# Editing an antibody Fv against the StuA APSES domain

The target was the HTH APSES-type domain of cell pattern formation-associated protein StuA from Emericella nidulans.

Target sequence (residues cited without a prefix): RVTATLWEDEGSLCYQVEAKGVCVARREDNGMINGTKLLNVAGMTRGRRDGILKSEKVRNVVKIGPMHLKGVWIPFDRALEFANKEKITDLLYPLFVQHISNLLYHP

Starting Fv (heavy chain H: and light chain L:, each numbered sequentially): VH: EVQLVQSGAEVKKPGESLKISCKGSGYRLTNYYIGWVRQMPGKGLEWMGIISHFSGLIRYSPSFQGQVTISADKSITTAYLQWSSLKASDTAMYYCARSYNFGALQYWGQGTLVTVSS VL: DIVMTQTPLSSPVTLGQPASISCRSSQSDRLARRLASYSWLQQRPGQPPRLLIYDISNRFSGVPDRFSGSGAGTDFTLKISRVEAEDVGVYYCMQSSFELTTFGGGTKVEIK

The predicted pose of the binder on its target:
Amino acid sequence: RVTATLWEDEGSLCYQVEAKGVCVARREDNGMINGTKLLNVAGMTRGRRDGILKSEKVRNVVKIGPMHLKGVWIPFDRALEFANKEKITDLLYPLFVQHISNLLYHP
Amino acid sequence: EVQLVQSGAEVKKPGESLKISCKGSGYRLTNYYIGWVRQMPGKGLEWMGIISHFSGLIRYSPSFQGQVTISADKSITTAYLQWSSLKASDTAMYYCARSYNFGALQYWGQGTLVTVSS
Amino acid sequence: DIVMTQTPLSSPVTLGQPASISCRSSQSDRLARRLASYSWLQQRPGQPPRLLIYDISNRFSGVPDRFSGSGAGTDFTLKISRVEAEDVGVYYCMQSSFELTTFGGGTKVEIK
Repeated sequence: RVTATLWEDEGSLCYQVEAKGVCVARREDNGMINGTKLLNVAGMTRGRRDGILKSEKVRNVVKIGPMHLKGVWIPFDRALEFANKEKITDLLYPLFVQHISNLLYHP
Repeated sequence: EVQLVQSGAEVKKPGESLKISCKGSGYRLTNYYIGWVRQMPGKGLEWMGIISHFSGLIRYSPSFQGQVTISADKSITTAYLQWSSLKASDTAMYYCARSYNFGALQYWGQGTLVTVSS
Repeated sequence: DIVMTQTPLSSPVTLGQPASISCRSSQSDRLARRLASYSWLQQRPGQPPRLLIYDISNRFSGVPDRFSGSGAGTDFTLKISRVEAEDVGVYYCMQSSFELTTFGGGTKVEIK
């Protein structure tokens, strides 16, 4: 189920999906995805995950704020590549659709 | 208002190198990709590969992997297609096209005709 | 590998009459189909291709409403309700995804 929150510090809507007890977000303004949370869904150890994310050429580290927004954010296409390699794309597929807002759950 | 302007027609000999360009303008999104499409004389469309201006990610069609190089200079919003050694079979029209994410190819360049002959 | 099979190869049509073009994707994986985009292109003689329909049924900006798209599963259809002289050209279906983009073989529409 896709939900959305306003990320006030960044001025962007964030869409999020939960898989395996982990909430993974995609920001609307630039399409970046929380890579730390994505790799947590894959079950990686912290050391392996951090090593992989440190080598990313384009990344944004978020240290302060809500728990599901903290982490290393990476471009949409890099996140999809990791999800495919780790075979978790089906668990998180709504994050990777072109128009994620069409899947938004409205109470 | 979105425009893709390609470099002009080329006449080359086999063995020569070539780099053609596709310059974009009028866009406001950060999540766009430039794809390259070949059309041989009298034939259909063939997807060659795609590049992200945002992340720099490059993906090639298996048929073109190792045959061409796709690159970009995001400071001037320009994508490139290049050959290190042209063959007569590279004679074709080459298009660039832009998409948002991995969706439809929404905006197309005018094409660059490449003729490779002795 | 994904193949887009397009029929017919040629569609001669009387001016003012409808035309219908079919396309079938060989993609059997449900997740891949949900993440893919399905679209239709028009290429008039001597011109670059242009987008007509994206995401199965949505007309792109500036496309006349005589063009419509439909589809379900792996089968997609482009319809022209009343063919005009300017509609002459080759029409391509297209499947696009992260992994790869594939075009159909093309359908030539001409006035008979």

All structures and binding effects described here were predicted by computation, and none was measured experimentally.

## Trial 1: H:R28S, H:N101L and L:R34L

Together, H:R28S, H:N101L and L:R34L were predicted to improve binding over the starting design. In CDR-H3, leucine replaced a polar amide against F76. In CDR-L1, leucine stayed against Y93 without arginine's hydrogen bond, while H:28 made no lasting contact in either form. Nonpolar side chains plausibly suited these aromatic rings, though no edit was tested alone. This design became the template, the running best on which later edits were made.

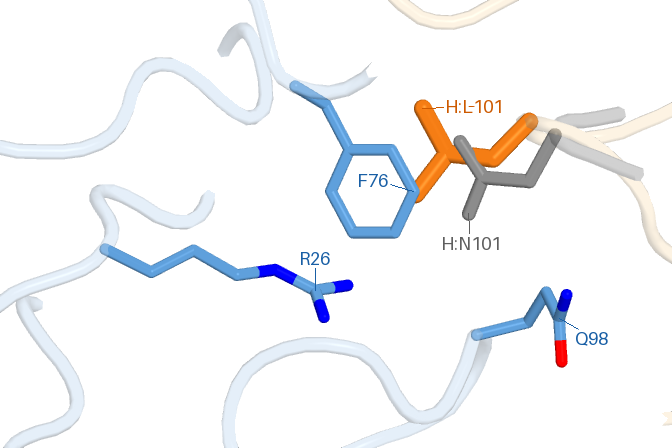
H:N101L near target R26, F76 and Q98, with the old side chain gray, the new one orange and target residues blue. In every panel, a dashed line is a polar contact in that particular model; the text counts only contacts that most of the models share.

## Trial 2: L:A36W

L:A36W was computed to be unfavorable and was dropped. Neither alanine nor tryptophan at this CDR-L1 position steadily touched the target. Elsewhere, H:Y100 lost its hydrogen bond to R26 and H:R59 gained a salt bridge with E81, mixed changes that did not explain the result.

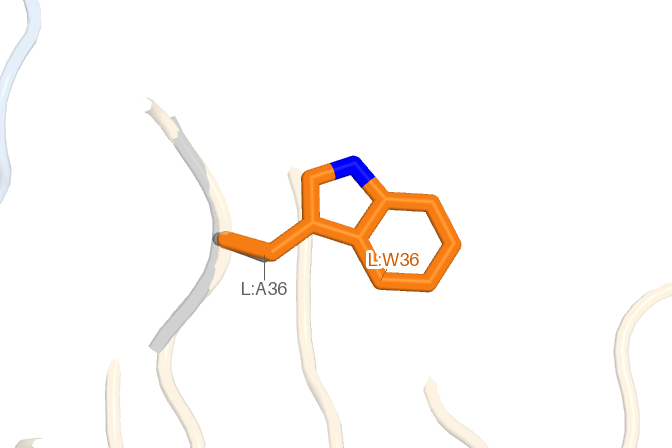
L:A36W, with no target residue near enough to draw.

## Trial 3: L:L31T, L:L35I and L:S37L

The combination of L:L31T, L:L35I and L:S37L in CDR-L1 was inferior by the score. Threonine stayed against T89, D90 and Y93 and added a hydrogen bond to D90, while L:L37 reached Q98. However, L:I35 kept Y93 but lost F96, and L:D29 came close to the similarly charged D90. Lost packing and charge repulsion may have outweighed the gains. The template stood.

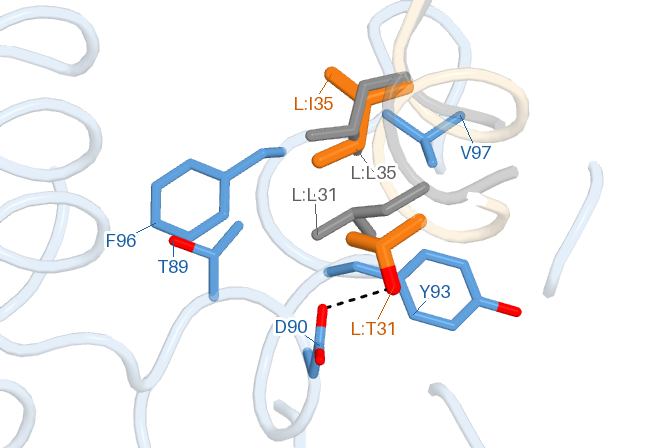
L:L31T and L:L35I beside target T89, D90, Y93, F96 and V97.

## Trial 4: H:F54L, H:L101D and L:F98P

H:F54L, H:L101D and L:F98P were jointly predicted to be damaging and were discarded. Aspartate traded the F76 contact for a salt bridge with R26 and a hydrogen bond to Q98. In CDR-H2, H:54 kept P75 but lost M32 and V58; in CDR-L3, L:98 kept L80 but lost D77 and E81. The new polar interactions apparently could not repay so much lost packing.

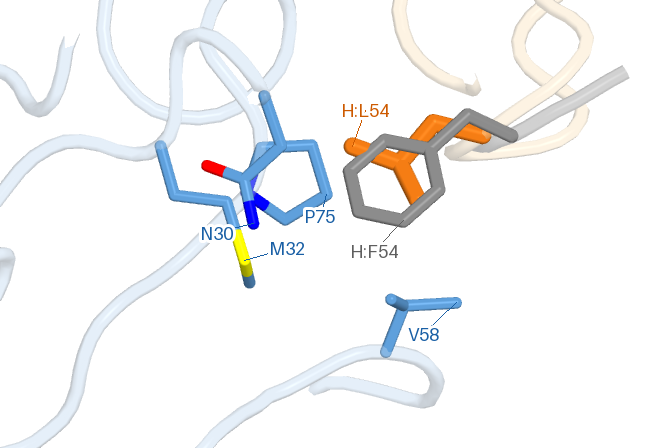
H:F54L with target N30, M32, V58 and P75.

## Trial 5: H:Y33H, L:L34H and L:A36R

Introducing H:Y33H, L:L34H and L:A36R was predicted to impair binding, so the template stayed. Histidine preserved the hydrogen bond from H:33 in CDR-H1 to D77, and likewise the contact from L:34 to Y93. L:R36 found no steady partner. Elsewhere, L:L31 lost T89 and H:Y100 lost its bond to R26, but the contacts singled out no edit as the cause.

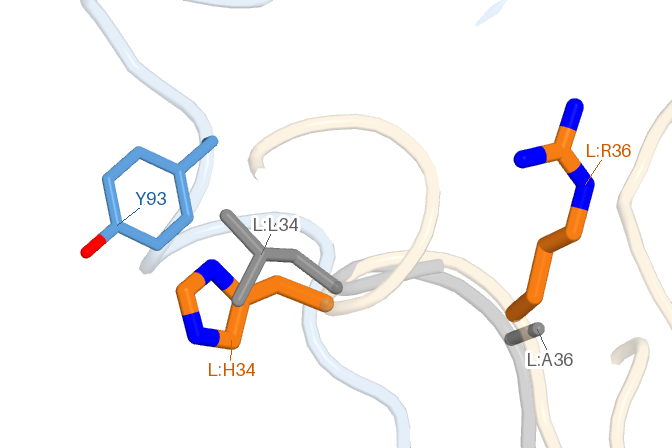
L:L34H and L:A36R near target Y93.

## Trial 6: H:S55T

H:S55T was predicted to be tolerated, with no clear gain, and was not adopted. Like serine, threonine at this CDR-H2 position rested against P75 and hydrogen-bonded to D77. Both offer a small hydroxyl group to the carboxylate, which probably made them interchangeable despite shifts in neighboring contacts.

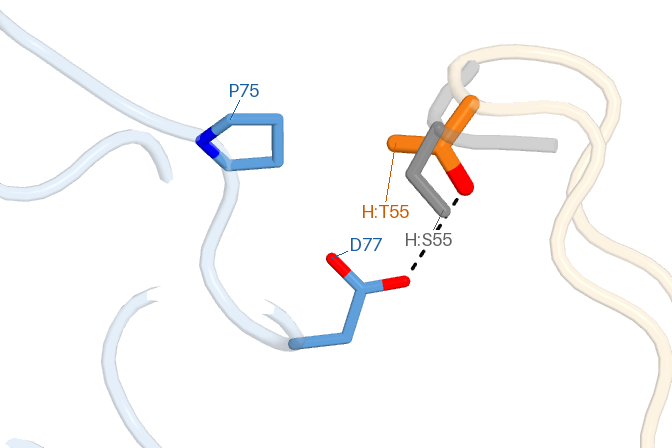
H:S55T beside target P75 and D77.

## Trial 7: H:N31T

H:N31T was slightly superior by the score and entered the template. Asparagine in CDR-H1 had hydrogen-bonded to the backbone of E28, D29 and G31, whereas threonine kept only the contact with N30. The contacts did not explain the gain, although interface hydrogen bonds can be worth little when their partners must first give up water.

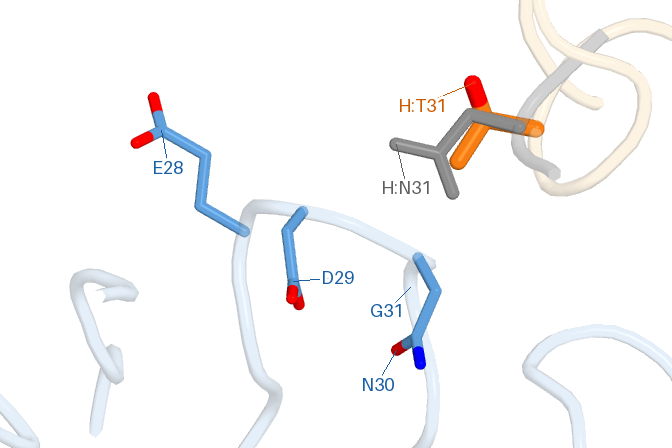
H:N31T along target E28, D29, N30 and G31.

## Trial 8: H:L57F

H:L57F was computed to be favorable and was carried forward. Both side chains at this CDR-H2 position lay against D77, on a target helix, and the flat ring may have covered that surface better. In addition, H:T30 gained a hydrogen bond to the D29 backbone, and L:F98 regained a D77 contact lost in the previous trial.

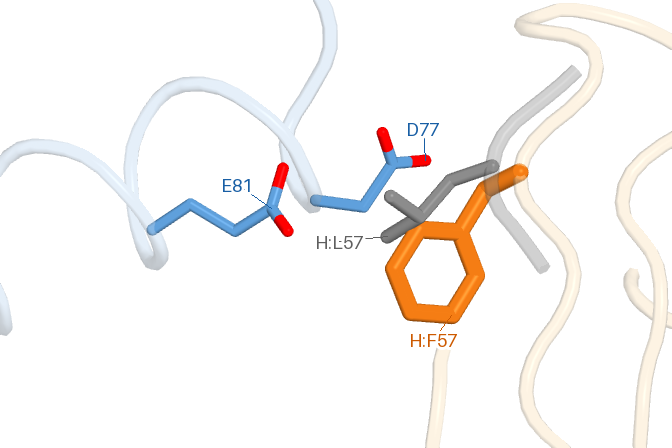
H:L57F near target D77 and E81.

## Trial 9: H:A104P and H:Q106D

The CDR-H3 pair H:A104P and H:Q106D was predicted to be slightly advantageous and joined the template. H:104 had no steady target contact before or after, and aspartate gave up glutamine's marginal approach to H99. Proline restricts the backbone and might have steadied the loop, but the contacts offered no explanation and the edits were not separated.

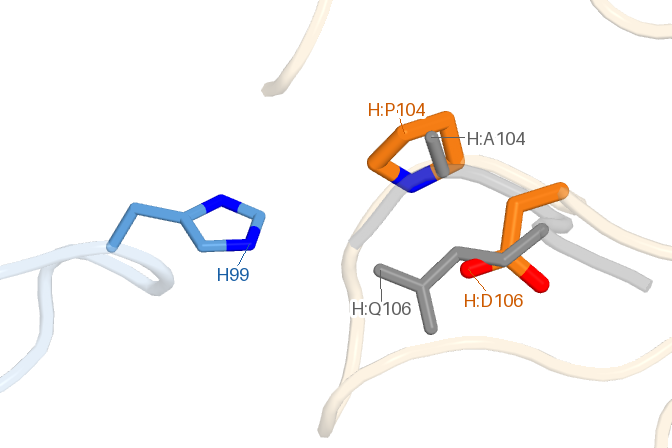
H:Q106D and H:A104P with target H99.

## Trial 10: L:L34W

With L:L34W, the design was inferior by the score and was set aside. Tryptophan lay against Y93 just as leucine had, and no other contact changed. The larger ring found no new partner and perhaps fitted less comfortably, though the contacts alone did not show why.

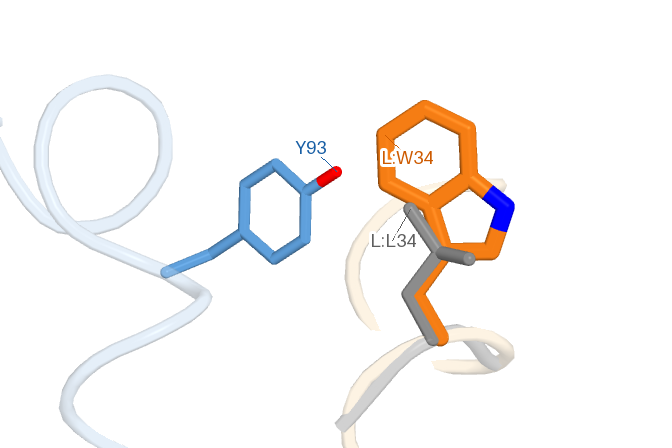
L:L34W beside target Y93.

## Trial 11: H:S55R and H:G103H

H:S55R with H:G103H was predicted to be severely damaging, and neither was kept. Serine had hydrogen-bonded to D77, and the CDR-H3 glycine had only grazed Q98. The edited Fv could not be placed reliably on the target, so its contacts were unknown. Crowding was plausible at either site, since both edits put bulky side chains in place of very small residues.

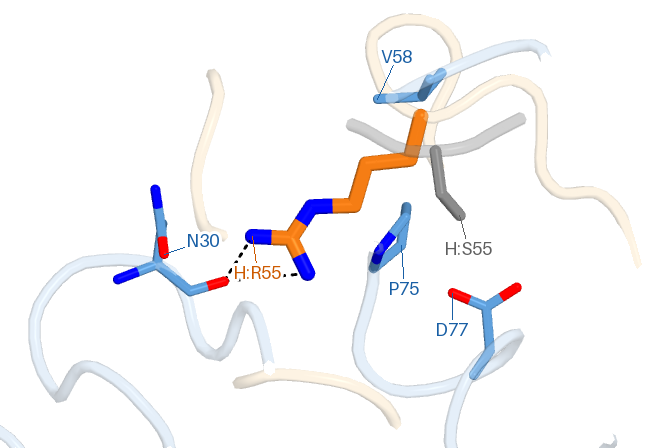
H:S55R with target N30, V58, P75 and D77.

## Trial 12: H:T30K

H:T30K left predicted binding essentially unchanged, and the template kept threonine. Lysine at this CDR-H1 position still touched N30 but lost the hydrogen bond to the D29 backbone. That bond may have mattered little, or the bond that H:Y100 regained with R26 may have compensated.

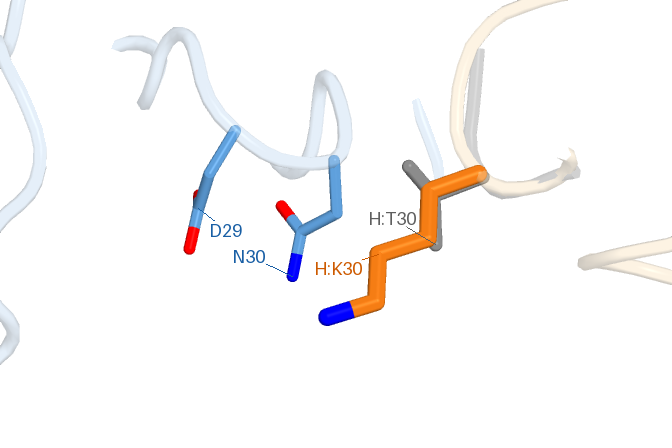
H:T30K next to target D29 and N30.

## Trial 13: H:L29F and H:T31N

Pairing H:L29F with H:T31N was computed to be neutral, so the template stood. H:29 in CDR-H1 had no lasting target contact with either side chain. The restored asparagine recovered its hydrogen bonds to the backbone of E28, D29 and G31. As in trial 7, those bonds seemed to offer little net benefit, although H:L29F could have masked an effect.

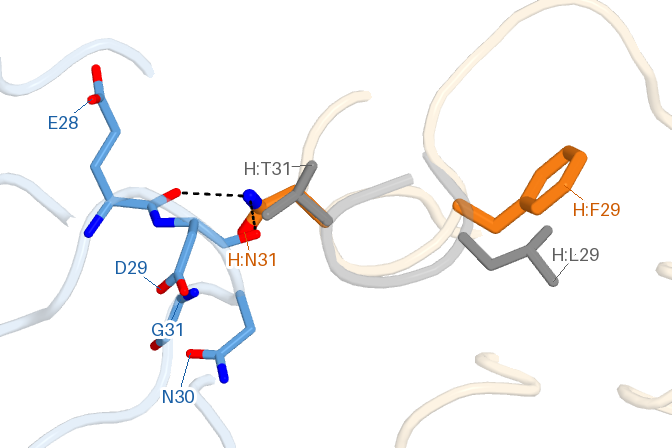
H:T31N and H:L29F near target E28, D29, N30 and G31.

## Trial 14: H:L101I and H:G103Q

The design carrying H:L101I and H:G103Q was far inferior by the score and was discarded. Leucine had rested on F76, with glycine near Q98, but no trustworthy arrangement of the new complex emerged. Isoleucine's branching near the backbone or glutamine's added bulk could have disturbed CDR-H3. The parallel with trial 11 cast suspicion on losing the glycine.

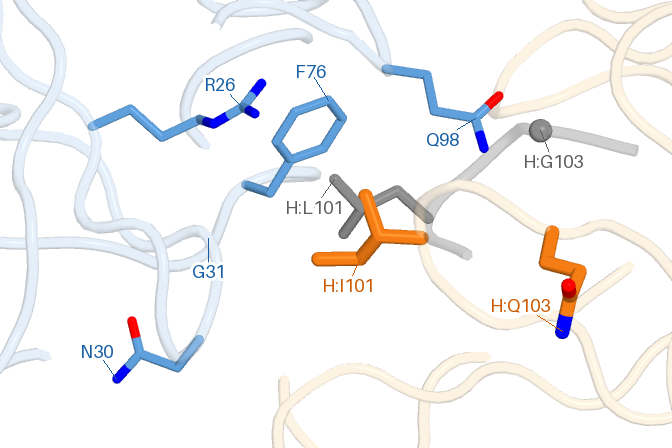
H:L101I and H:G103Q with target R26, N30, G31, F76 and Q98.

## Trial 15: H:S55W

H:S55W was predicted to impair binding greatly and was rejected. Tryptophan kept P75 and spread across N30, M32 and V58, but serine's hydrogen bond to D77 disappeared. H:Y33 also lost its hold on D77, and H:F54 lost M32. Given that threonine was tolerated, this site appeared to need a small hydroxyl-bearing residue that left room for its neighbors.

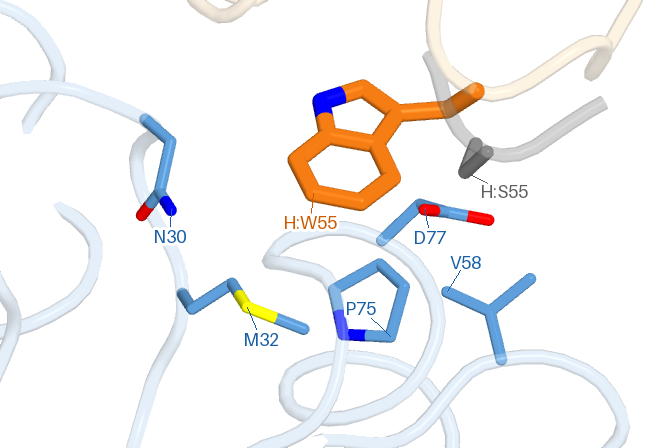
H:S55W among target N30, M32, V58, P75 and D77.

## Trial 16: H:T30N and H:G103D

Together, H:T30N and H:G103D were computed to be strongly unfavorable and were dropped. Asparagine lost the bond to the D29 backbone and only brushed N30. Aspartate settled against Q98 and H99 and hydrogen-bonded to the latter, while H:Y100 lost both residues, suggesting displacement. Every replacement of H:G103 thus accompanied a large predicted loss, though always alongside another edit.

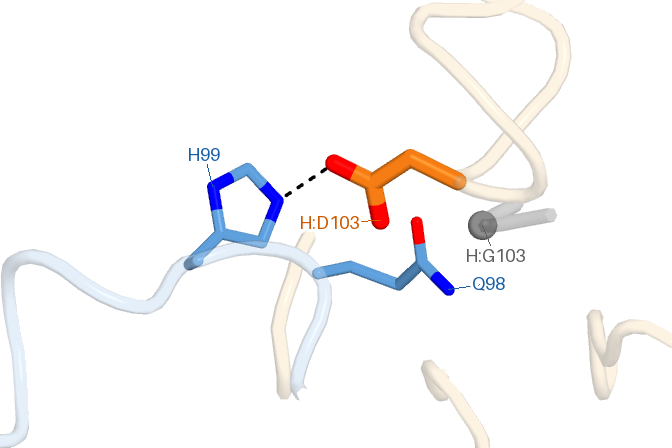
H:G103D beside target Q98 and H99.

## Trial 17: L:F98Y

L:F98Y was predicted to be tolerated without clear benefit, and the template retained phenylalanine. Tyrosine stayed against L80 and E81 but lost D77, while H:F102 picked up L80. Either aromatic ring seemed adequate on this helix, and the added hydroxyl formed no hydrogen bond with the target.

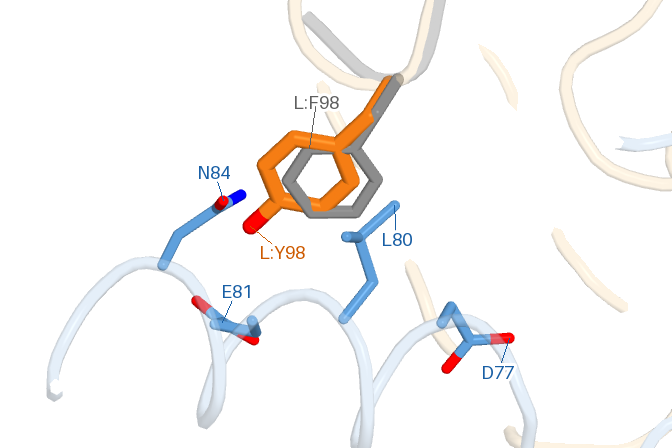
L:F98Y with target D77, L80, E81 and N84.

## Trial 18: H:L29F and H:F102Y

Combining H:L29F and H:F102Y was predicted to be damaging, leaving the template in place. H:29 again had no steady partner. Tyrosine in CDR-H3 kept F76 and D77 and added a hydrogen bond from its backbone to Q98, while H:Y33 lost its packing against D77. Since H:L29F had been part of a neutral pair, a poorly accommodated tyrosine hydroxyl was the likelier cause, though unproven.

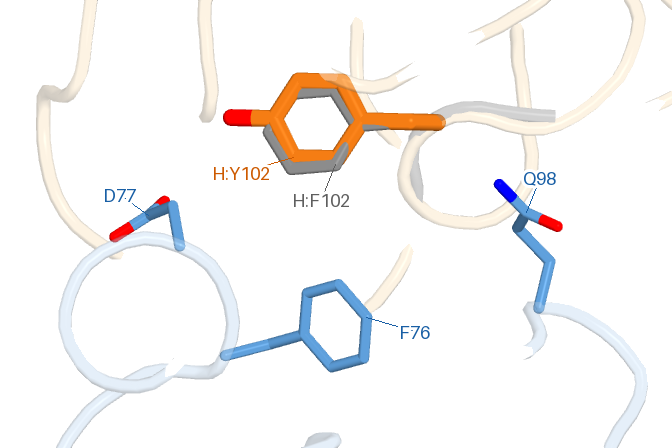
H:F102Y near target F76, D77 and Q98.

## Trial 19: L:D55T

L:D55T was about level with the template by the score and was not adopted. The CDR-L2 aspartate had only skimmed H99, and threonine made no persistent contact. This position at the edge of the interface probably contributed little with either residue.

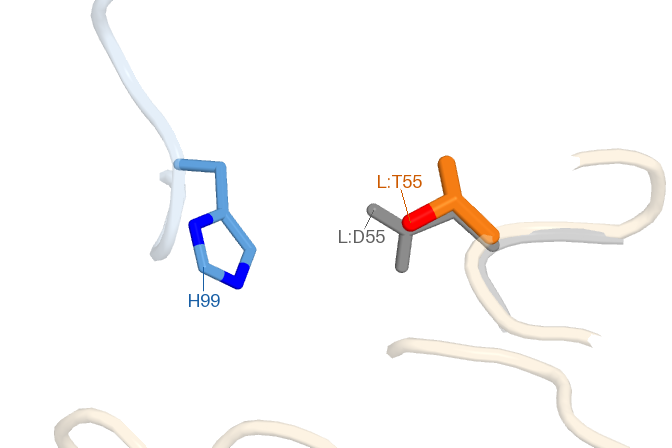
L:D55T near target H99.

## The final design

The best design was the template established in trial 9, far superior to the start by the score and with a confidently predicted interface. It carried H:R28S, H:N31T, H:L57F, H:N101L, H:A104P, H:Q106D and L:R34L.

Final sequence: VH: EVQLVQSGAEVKKPGESLKISCKGSGYSLTTYYIGWVRQMPGKGLEWMGIISHFSGFIRYSPSFQGQVTISADKSITTAYLQWSSLKASDTAMYYCARSYLFGPLDYWGQGTLVTVSS VL: DIVMTQTPLSSPVTLGQPASISCRSSQSDRLARLLASYSWLQQRPGQPPRLLIYDISNRFSGVPDRFSGSGAGTDFTLKISRVEAEDVGVYYCMQSSFELTTFGGGTKVEIK

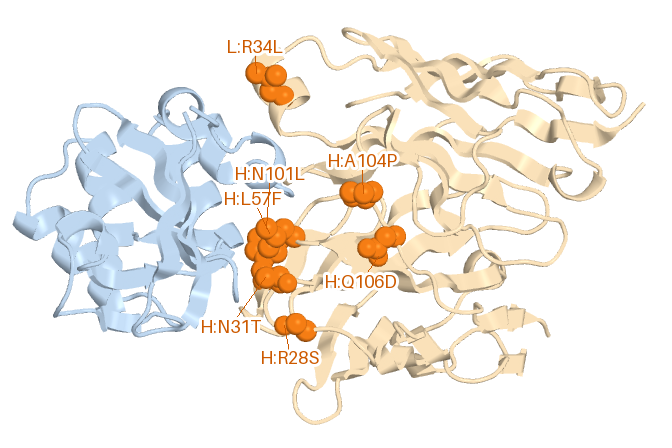
The whole final complex, with the target pale blue, the binder pale orange and side chains that differ from the start as orange spheres.

## What this target wanted from a binder

The predictions favored an interface centered on D77 and its helix. H:Y33 and a small hydroxyl residue at H:55 supplied hydrogen bonds to D77, surrounded by nonpolar side chains: H:F57 on D77, H:L101 on F76, H:F102 on both, and an aromatic L:98 on L80 and E81. Phenylalanine at H:57 gave the clearest gain from a single edit.

On one flank, the predictions favored leucines at L:31, L:34 and L:35 around Y93. On the other, H:F54 covered N30 and M32, while H:30 and H:31 accepted more than one polar residue beside N30.

The predictions argued against tryptophan at H:55, L:34 or L:36. Less certainly, because the edits came in groups, they disfavored replacing H:G103, removing the rings at H:54 and L:98, or adding a hydroxyl at H:102. Extra hydrogen bonds and salt bridges did not reliably improve predicted binding, especially when existing packing was lost along the way.